# Mutating a nanobody against glucose transporter subunit EIIB

The target is the glucose PTS transporter subunit EIIB.

Target sequence: MTSSVWTAPGSDVKGQSEPSGAHGSAGWSQAHSQRGHAMSKAEKIIAGLGGAGNIVEVEACITRLRTEVKDASLVNEGALKAAGAHGVLAAGTAVQVIVGPEADTLAEDIEDLL

Starting nanobody: QVQLQESGGGLVQAGGSLRLSCAASGYTSAIEFVGWYRQAPGKEREFVAAIFSEDVRAYADSVKGRFTISRDNAKNTVYLQMNSLKPEDTAVYYCAAEVRLRGRWYEYWGQGTQVTVSS

Modelled complex:
């Protein structure tokens, strides 16, 4: 929960600084971005996993998305990296996508699109 | 409740090799994922390599073919073998473990070990 920056070894992260993003965090950067045809990061990740119909399960783990897919041959690792994934771990139909600290938000967005 | 200790960093000439170790203690049976990350001065921390509870592995493109991650379950230790080192690999290297306890995920980090590659 928390911090998008991985600074010094620190331990823990406690999701406490609510004020840190309270005022400038919402809305102001998205106001001018979309025309309805641009794909979100969640949509790009879904496409890289072979489309919504190929996804059985998605779960956020701190910095990665744990997914299960139906057909591993439809998973496109290059597309996942182009969508912003830092790395992809695939073992058969179990596919993990390393996305960084926004994993919780991405998993929710993906689940909303399924 | 999981502690990670990196070791094996140091100064090495370009083209040389180092082996980093990440020794885990505490609730090590709950560790599902161990990753290596690095941070050079003035840059963001970046992913290097990771190993999932079996031998499933991933590497950043910049280190693929040169670095190898491996695991010794009996010693609760994950290794990063770094070959063909370049000055661009100079950074503090951190290991991190992701652990699932009671349905929640937790992340633990080591304190880091410096790797310096001289030309």
């Amino acid at each position: 929960m928390t911090s998008s920056v991985w600074t010094a070894p620190g331990s823990d992260v406690k999701g406490q600084s609510e004020p840190s993003g309270a005022h400038g965090s919402a809305g102001w950067s998205q106001a001018h971005s979309q025309r309805g045809h641009a794909m979100s990061k969640a949509e790009k990740i879904i496409a890289g996993l072979g489309g919504a119909g190929n996804i059985v399960e998605v779960e956020a783990c701190i910095t990665r998305l744990r997914t299960e897919v139906k057909d591993a041959s439809l998973v496109n690792e290059g597309a996942l990296k182009a969508a912003g994934a830092h790395g992809v771990l695939a073992a058969g139909t179990a596919v993990q996508v390393i996305v960084g600290p926004e994993a919780d938000t991405l998993a929710e967005d993906i689940e909303d699109l399924l | 409740q999981v502690q990670l200790q990196e070791s094996g960093g140091g100064l090495v000439q370009a083209g040389g090799s180092l082996r980093l170790s990440c020794a885990a203690s505490g609730y090590t049976s709950a560790i599902e994922f161990v990753g290596w990350y690095r941070q050079a001065p003035g840059k963001e921390r970046e992913f290097v390599a990771a190993i999932f509870s079996e031998d499933v592995r991933a590497y950043a493109d910049s280190v693929k073919g040169r670095f190898t991650i491996s695991r010794d379950n009996a010693k609760n230790t994950v290794y990063l073998q770094m070959n063909s080192l370049k000055p661009e690999d100079t950074a503090v290297y951190y290991c991190a473990a992701e652990v699932r306890l009671r349905g929640r995920w937790y992340e633990y980090w080591g304190q880091g070990t410096q790797v310096t590659v001289s030309s």

All structures and binding effects described here are computed predictions, and none is an experimental result.

## CDR3 and the loop around target I62

V56I/R100S/W105Y yields a binder predicted to grip the target less firmly than the starting design, our first running best. In the binder's CDR3, R100 originally forms a salt bridge with target E59, while W105 hydrogen-bonds to E59 and rests against C61, I62 and R66. Binder V56, in CDR2, meets target L89 and A91. The variant cannot be placed reliably, so its contacts are unknown, but serine cannot supply the salt bridge.

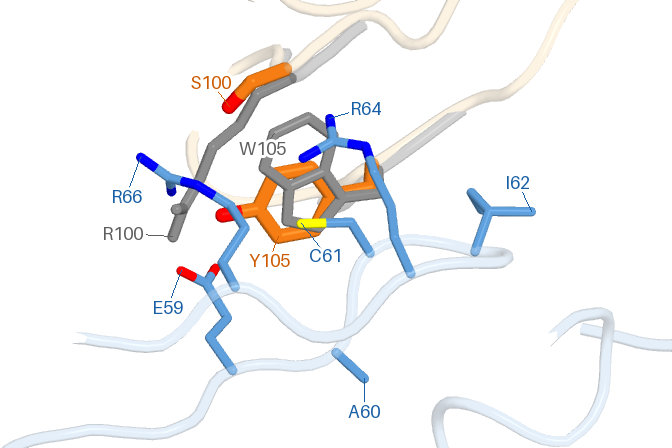
W105Y and R100S laid onto the earlier pose near target E59, I62 and R66, with old side chains gray, new ones orange and target residues blue. Throughout, dashed lines are the polar contacts of just the one model drawn; a bond that most other predictions lack is treated as absent in the text.

Carrying V56Y/E98Y/W105L, the binder is predicted to bind far worse than the running best. Its CDR3 residue E98 normally does three jobs: it lies against target I62, hydrogen-bonds to T63 and forms a salt bridge with R64. Tyrosine adds bulk and removes the charge, a plausible cost, though three mutations and an uncertain pose leave the cause open.

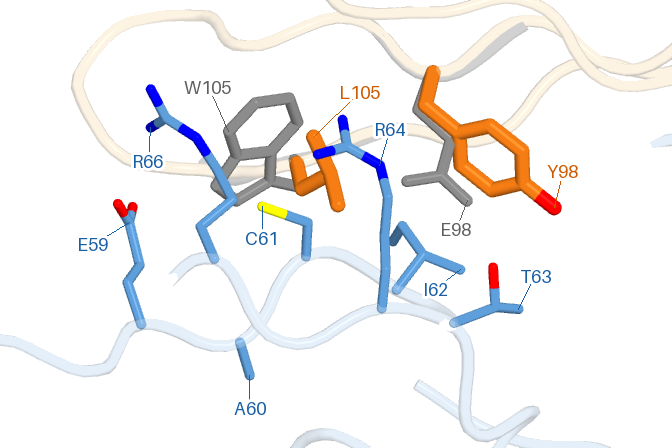
W105L and E98Y on the earlier pose, with target C61, I62, T63 and R64.

The F33Q/E98M/W105V variant's modelled grip is looser than before. F33, in the binder's CDR1, ordinarily covers target R64, L89 and I98. Glutamine makes that spot more polar, methionine drops the charge facing R64, and valine shrinks the surface offered to I62. Any of these could matter, and no dependable structure emerges to separate them.

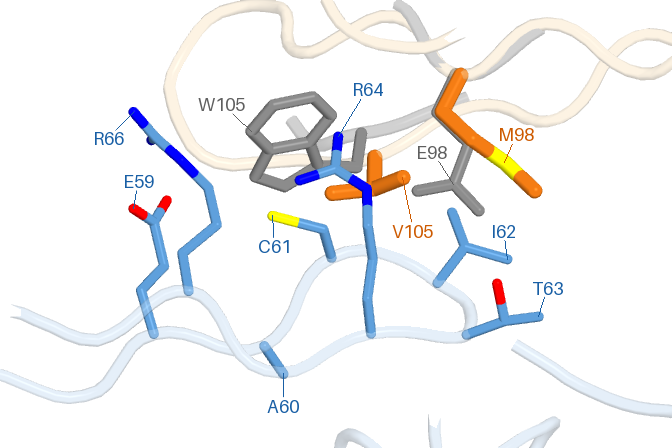
W105V and E98M on the earlier pose, beside target I62, T63 and R64.

## CDR1, CDR2 and the target's strands

For the F33M variant, the predicted affinity declines. Methionine is still hydrophobic, so greasiness alone appears insufficient beside target L89 and I98. Its flexible chain may fill the space less well than the ring, although its placement is uncertain.

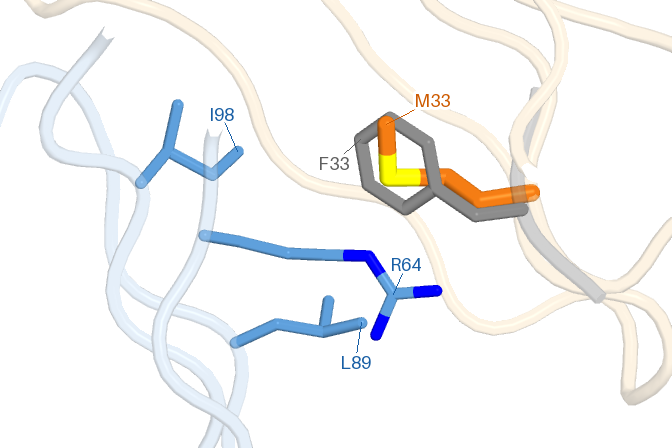
F33M with target R64, L89 and I98.

With F33E/V56I/W105R, computed binding is diminished. Two aromatic contacts give way to charged side chains, and the binder finds no clear position. Glutamate might pair with target R64 but would also adjoin hydrophobic L89 and I98, while arginine could be repelled by target R66.

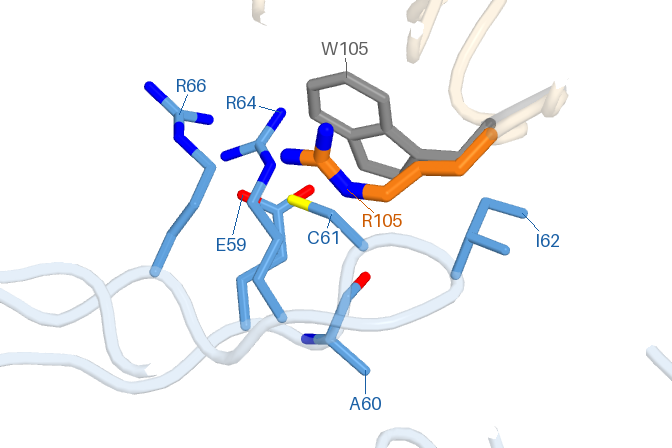
W105R on the earlier pose, near target E59, C61, I62 and R66.

F52P yields a binder expected to hold the target less firmly than the running best. The original CDR2 phenylalanine leans on target Q96, and what proline touches is unresolved. Proline restricts the backbone and has no side-chain hydrogen-bonding group, so the loss need not mean that a phenyl ring is required.

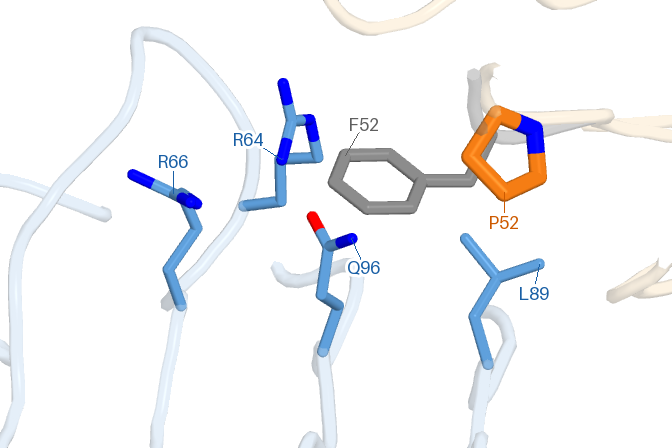
F52P on the earlier pose, with target L89 and Q96.

Carrying F33V/A58L/Y106L, the binder is predicted to bind worse. Its small CDR2 residue A58 sits against target L89, and its CDR3 residue Y106 only grazes I62. Without a trustworthy pose, one guess is that leucine crowds position 58 while valine leaves a gap at 33.

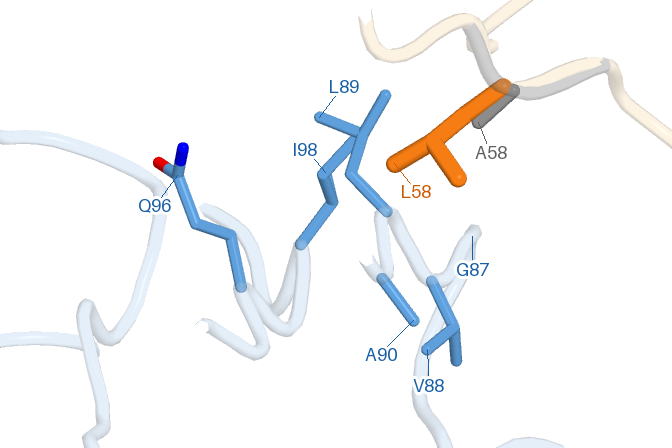
A58L on the earlier pose, beside target G87, V88 and L89.

## The CDR2 and CDR3 sides of the interface

The A58L/W105N variant's computed grip is looser than before. Leucine again adds bulk opposite target L89, and asparagine offers C61 and I62 much less surface than tryptophan does. The new arrangement is unclear, and neither mutation can be blamed alone.

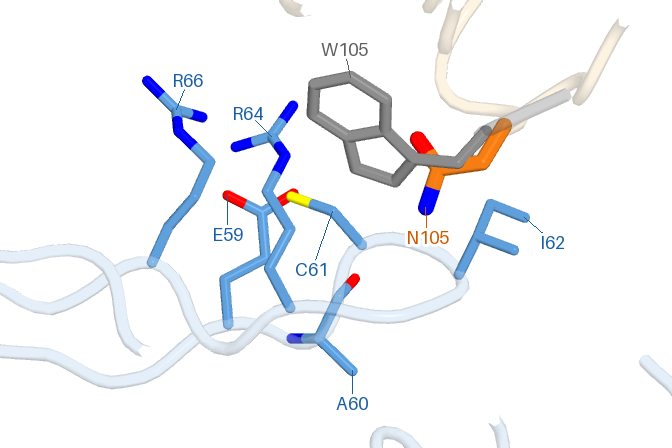
W105N on the earlier pose, with target E59, C61 and I62.

For A58L/E98F, the predicted affinity declines sharply, and no convincing complex forms. Phenylalanine can reproduce neither glutamate's hydrogen bond to target T63 nor its salt bridge to R64. The other A58L candidates lose less, which suggests that position 98 contributes to the larger drop.

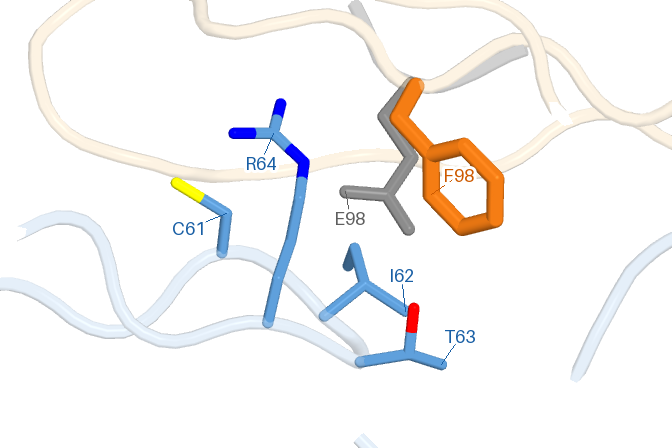
E98F on the earlier pose, among target C61, I62, T63 and R64.

With A50W/A58Y/Y59W, modelled binding is greatly diminished. In the binder's CDR2, A50 lightly touches target L89 and I98, A58 rests on L89, and Y59 brushes K81. The variant's contacts cannot be read with confidence, but large rings in place of two alanines probably leave too little room for the target's strands.

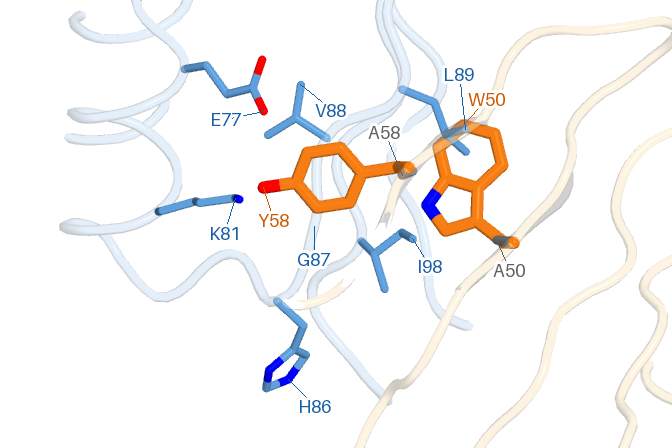
A58Y and A50W on the earlier pose, near target V88, L89 and I98.

R57E/Y59D/Y106F yields a binder predicted to grip about as firmly as the running best. The pose shifts, yet binder position 57 still only skims target L89. D59 brushes target H86 as well as K81, and F106 loses the faint contact with I62. These marginal positions seem tolerant, and the mutations are not kept.

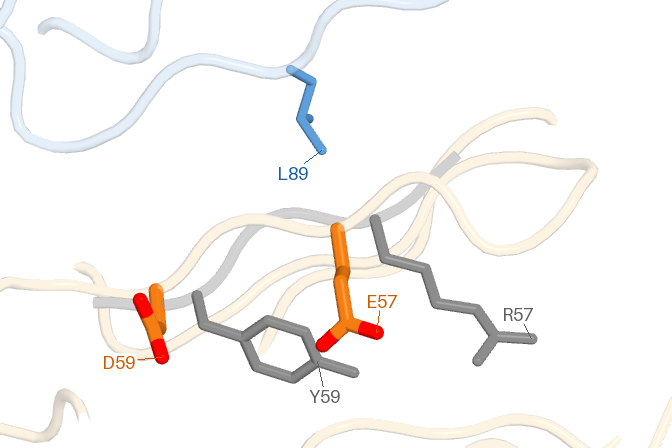
Y59D and R57E with target L89.

Carrying E98A/R100Y, the binder is expected to bind far worse. Its pose is uncertain, but the new side chains cannot form either CDR3 salt bridge, to target R64 or E59. Every candidate that replaces E98 has lost ground, whether the substitute is large or small, though always alongside other mutations.

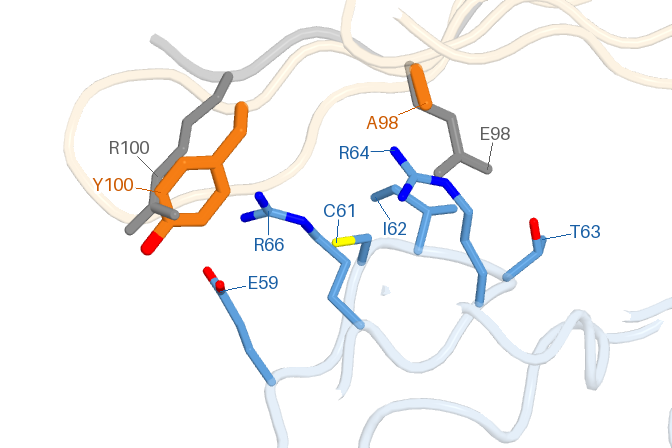
E98A and R100Y on the earlier pose, with target E59, T63, R64 and R66.

The A50F/R57M/Y106F variant's predicted grip is looser than before. All three original residues make only glancing contacts, and the variant has no reliable placement. Since Y106F and another change at 57 were tolerated together, suspicion falls on A50F, which may crowd target L89 and I98. The starting design remains the running best.

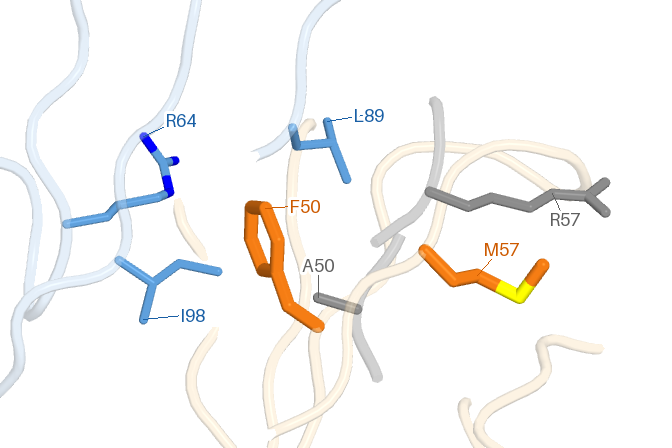
A50F and R57M with target R64, L89 and I98.

## Around target R64 and Q96

For the E32D variant, the predicted affinity improves. E32, in the binder's CDR1, hardly reaches target R66, whereas D32 forms salt bridges with both R64 and R66. The charge is unchanged, so the gain probably comes from geometry: a chain shorter by one carbon positions the carboxylate better against the arginines. This becomes the running best.

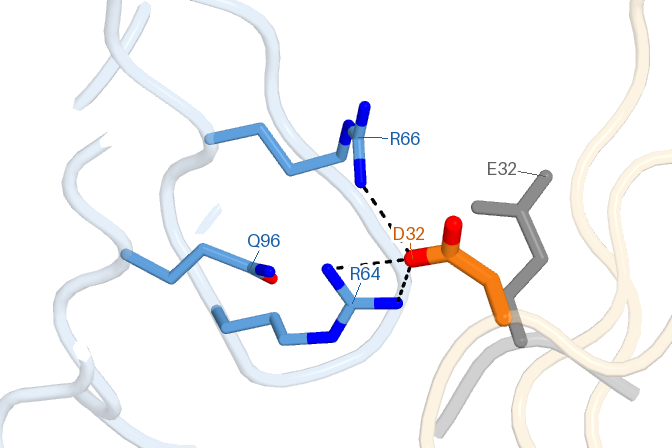
E32D with target R64, R66 and Q96.

With F33L/F52D added, computed binding is greatly enhanced. Binder L33 keeps contact with target R64 and L89 but gives up I98. In the running best, F52 lies against target L89, A91 and Q96; D52 retains L89 and hydrogen-bonds to Q96. Elsewhere, binder A58 now meets target V88, and the backbone of binder Y59 hydrogen-bonds to target K81.

Two smaller side chains may let the surfaces settle closer, with aspartate supplying a partner for glutamine's amide. Neither mutation is tested alone, so the credit goes to the pair, and both carry forward.

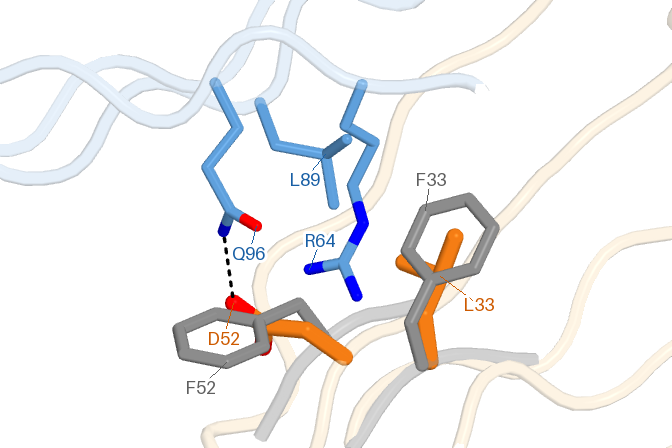
F33L and F52D near target R64, L89 and Q96, with the old binder laid onto the new pose.

## CDR3 beside target W6 and I62

E107L yields a binder predicted to grip about as firmly as the running best. Both glutamate and leucine at this CDR3 position rest against target I62. The charge appears dispensable, but leucine reaches no additional partner, and the mutation is not kept.

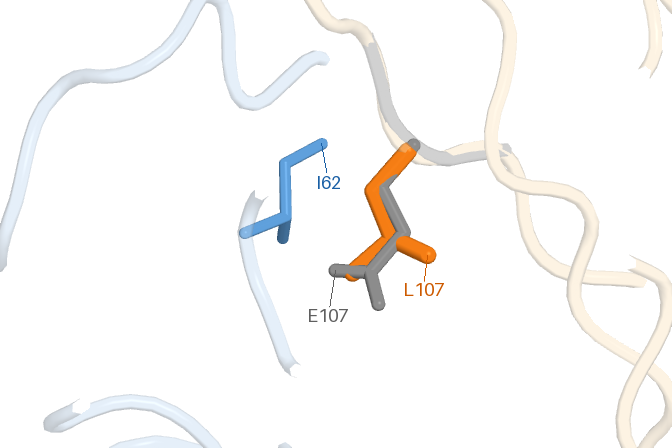
E107L beside target I62, with the old binder laid onto the new pose.

Carrying R57T/Y106H/E107M, the binder is predicted to bind better than the running best. Like their predecessors, T57 only grazes target V88 and L89, and H106 only grazes I62. M107, however, extends the contact from target I62 to W6 and T63. Methionine's long, flexible chain may reach surface that leucine misses, although its contribution is not isolated. All three mutations carry forward.

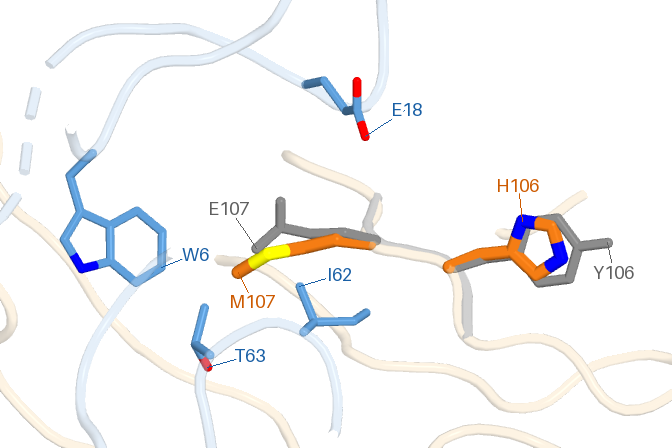
E107M and Y106H near target W6, I62 and T63, with the old binder laid onto the new pose.

The W105K variant's modelled grip is about the same as before. In the running best, W105 lies against target C61 and I62. Lysine keeps both contacts and hydrogen-bonds to the backbone of target A60, while the pose shifts and binder R100 meets C61. Lysine's hydrocarbon stem seems able to stand in for the ring, but the contacts do not explain why the additions bring no gain. W105 stays.

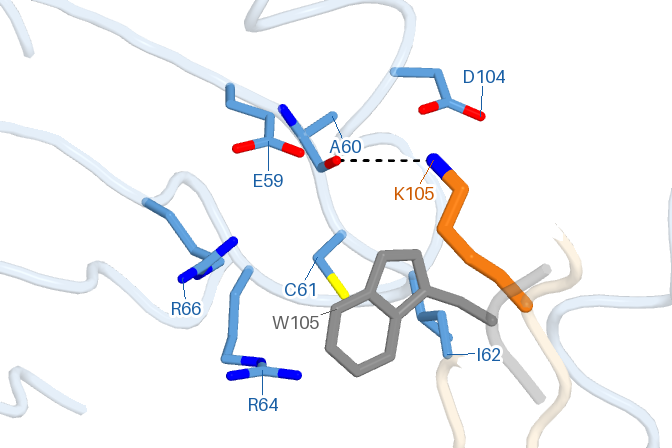
W105K with target A60, C61 and I62.

## The whole interface

The best design overall carries E32D/F33L/F52D/R57T/Y106H/E107M. It is predicted to bind far better than the start, with a confidently modelled interface.

Final sequence: QVQLQESGGGLVQAGGSLRLSCAASGYTSAIDLVGWYRQAPGKEREFVAAIDSEDVTAYADSVKGRFTISRDNAKNTVYLQMNSLKPEDTAVYYCAAEVRLRGRWHMYWGQGTQVTVSS

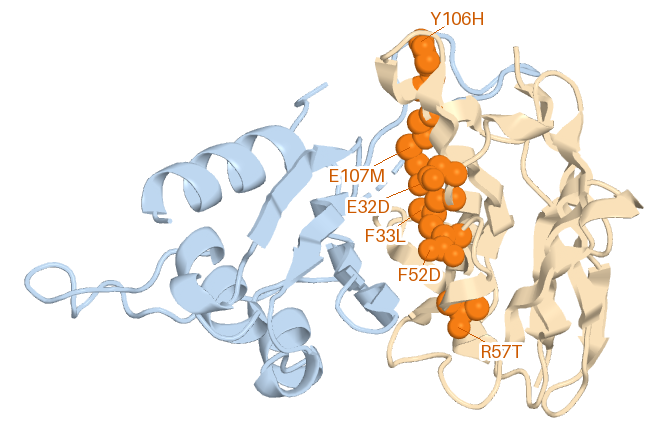
The final complex, with the target pale blue, the binder pale orange and side chains that differ from the start as orange spheres.

The predictions favor a binder that matches the target's charges. Acidic side chains at binder positions 32 and 98 both pair with target R64 in the final design, with aspartate preferred to glutamate at 32, and E98 also hydrogen-bonds to T63. Binder R100 pairs with target E59, and binder D61 with target K81.

Against the strand carrying target L89, they favor modestly sized side chains: binder L33 together with D52, which hydrogen-bonds to target Q96, plus V56 and small residues at 50 and 58. Around target I62 and W6, they favor long side chains with nonpolar surface, such as methionine at 107 and tryptophan or lysine at 105. The framework contributes too, though it is never varied: binder Y37 and W109 meet target W6, and F47 meets H86 and I98.

The predictions argue against removing the acid at binder position 98, adding bulk at 50 or 58, and introducing proline at 52 or methionine at 33. Only the last two rest on single mutations, while the others are inferred from combinations.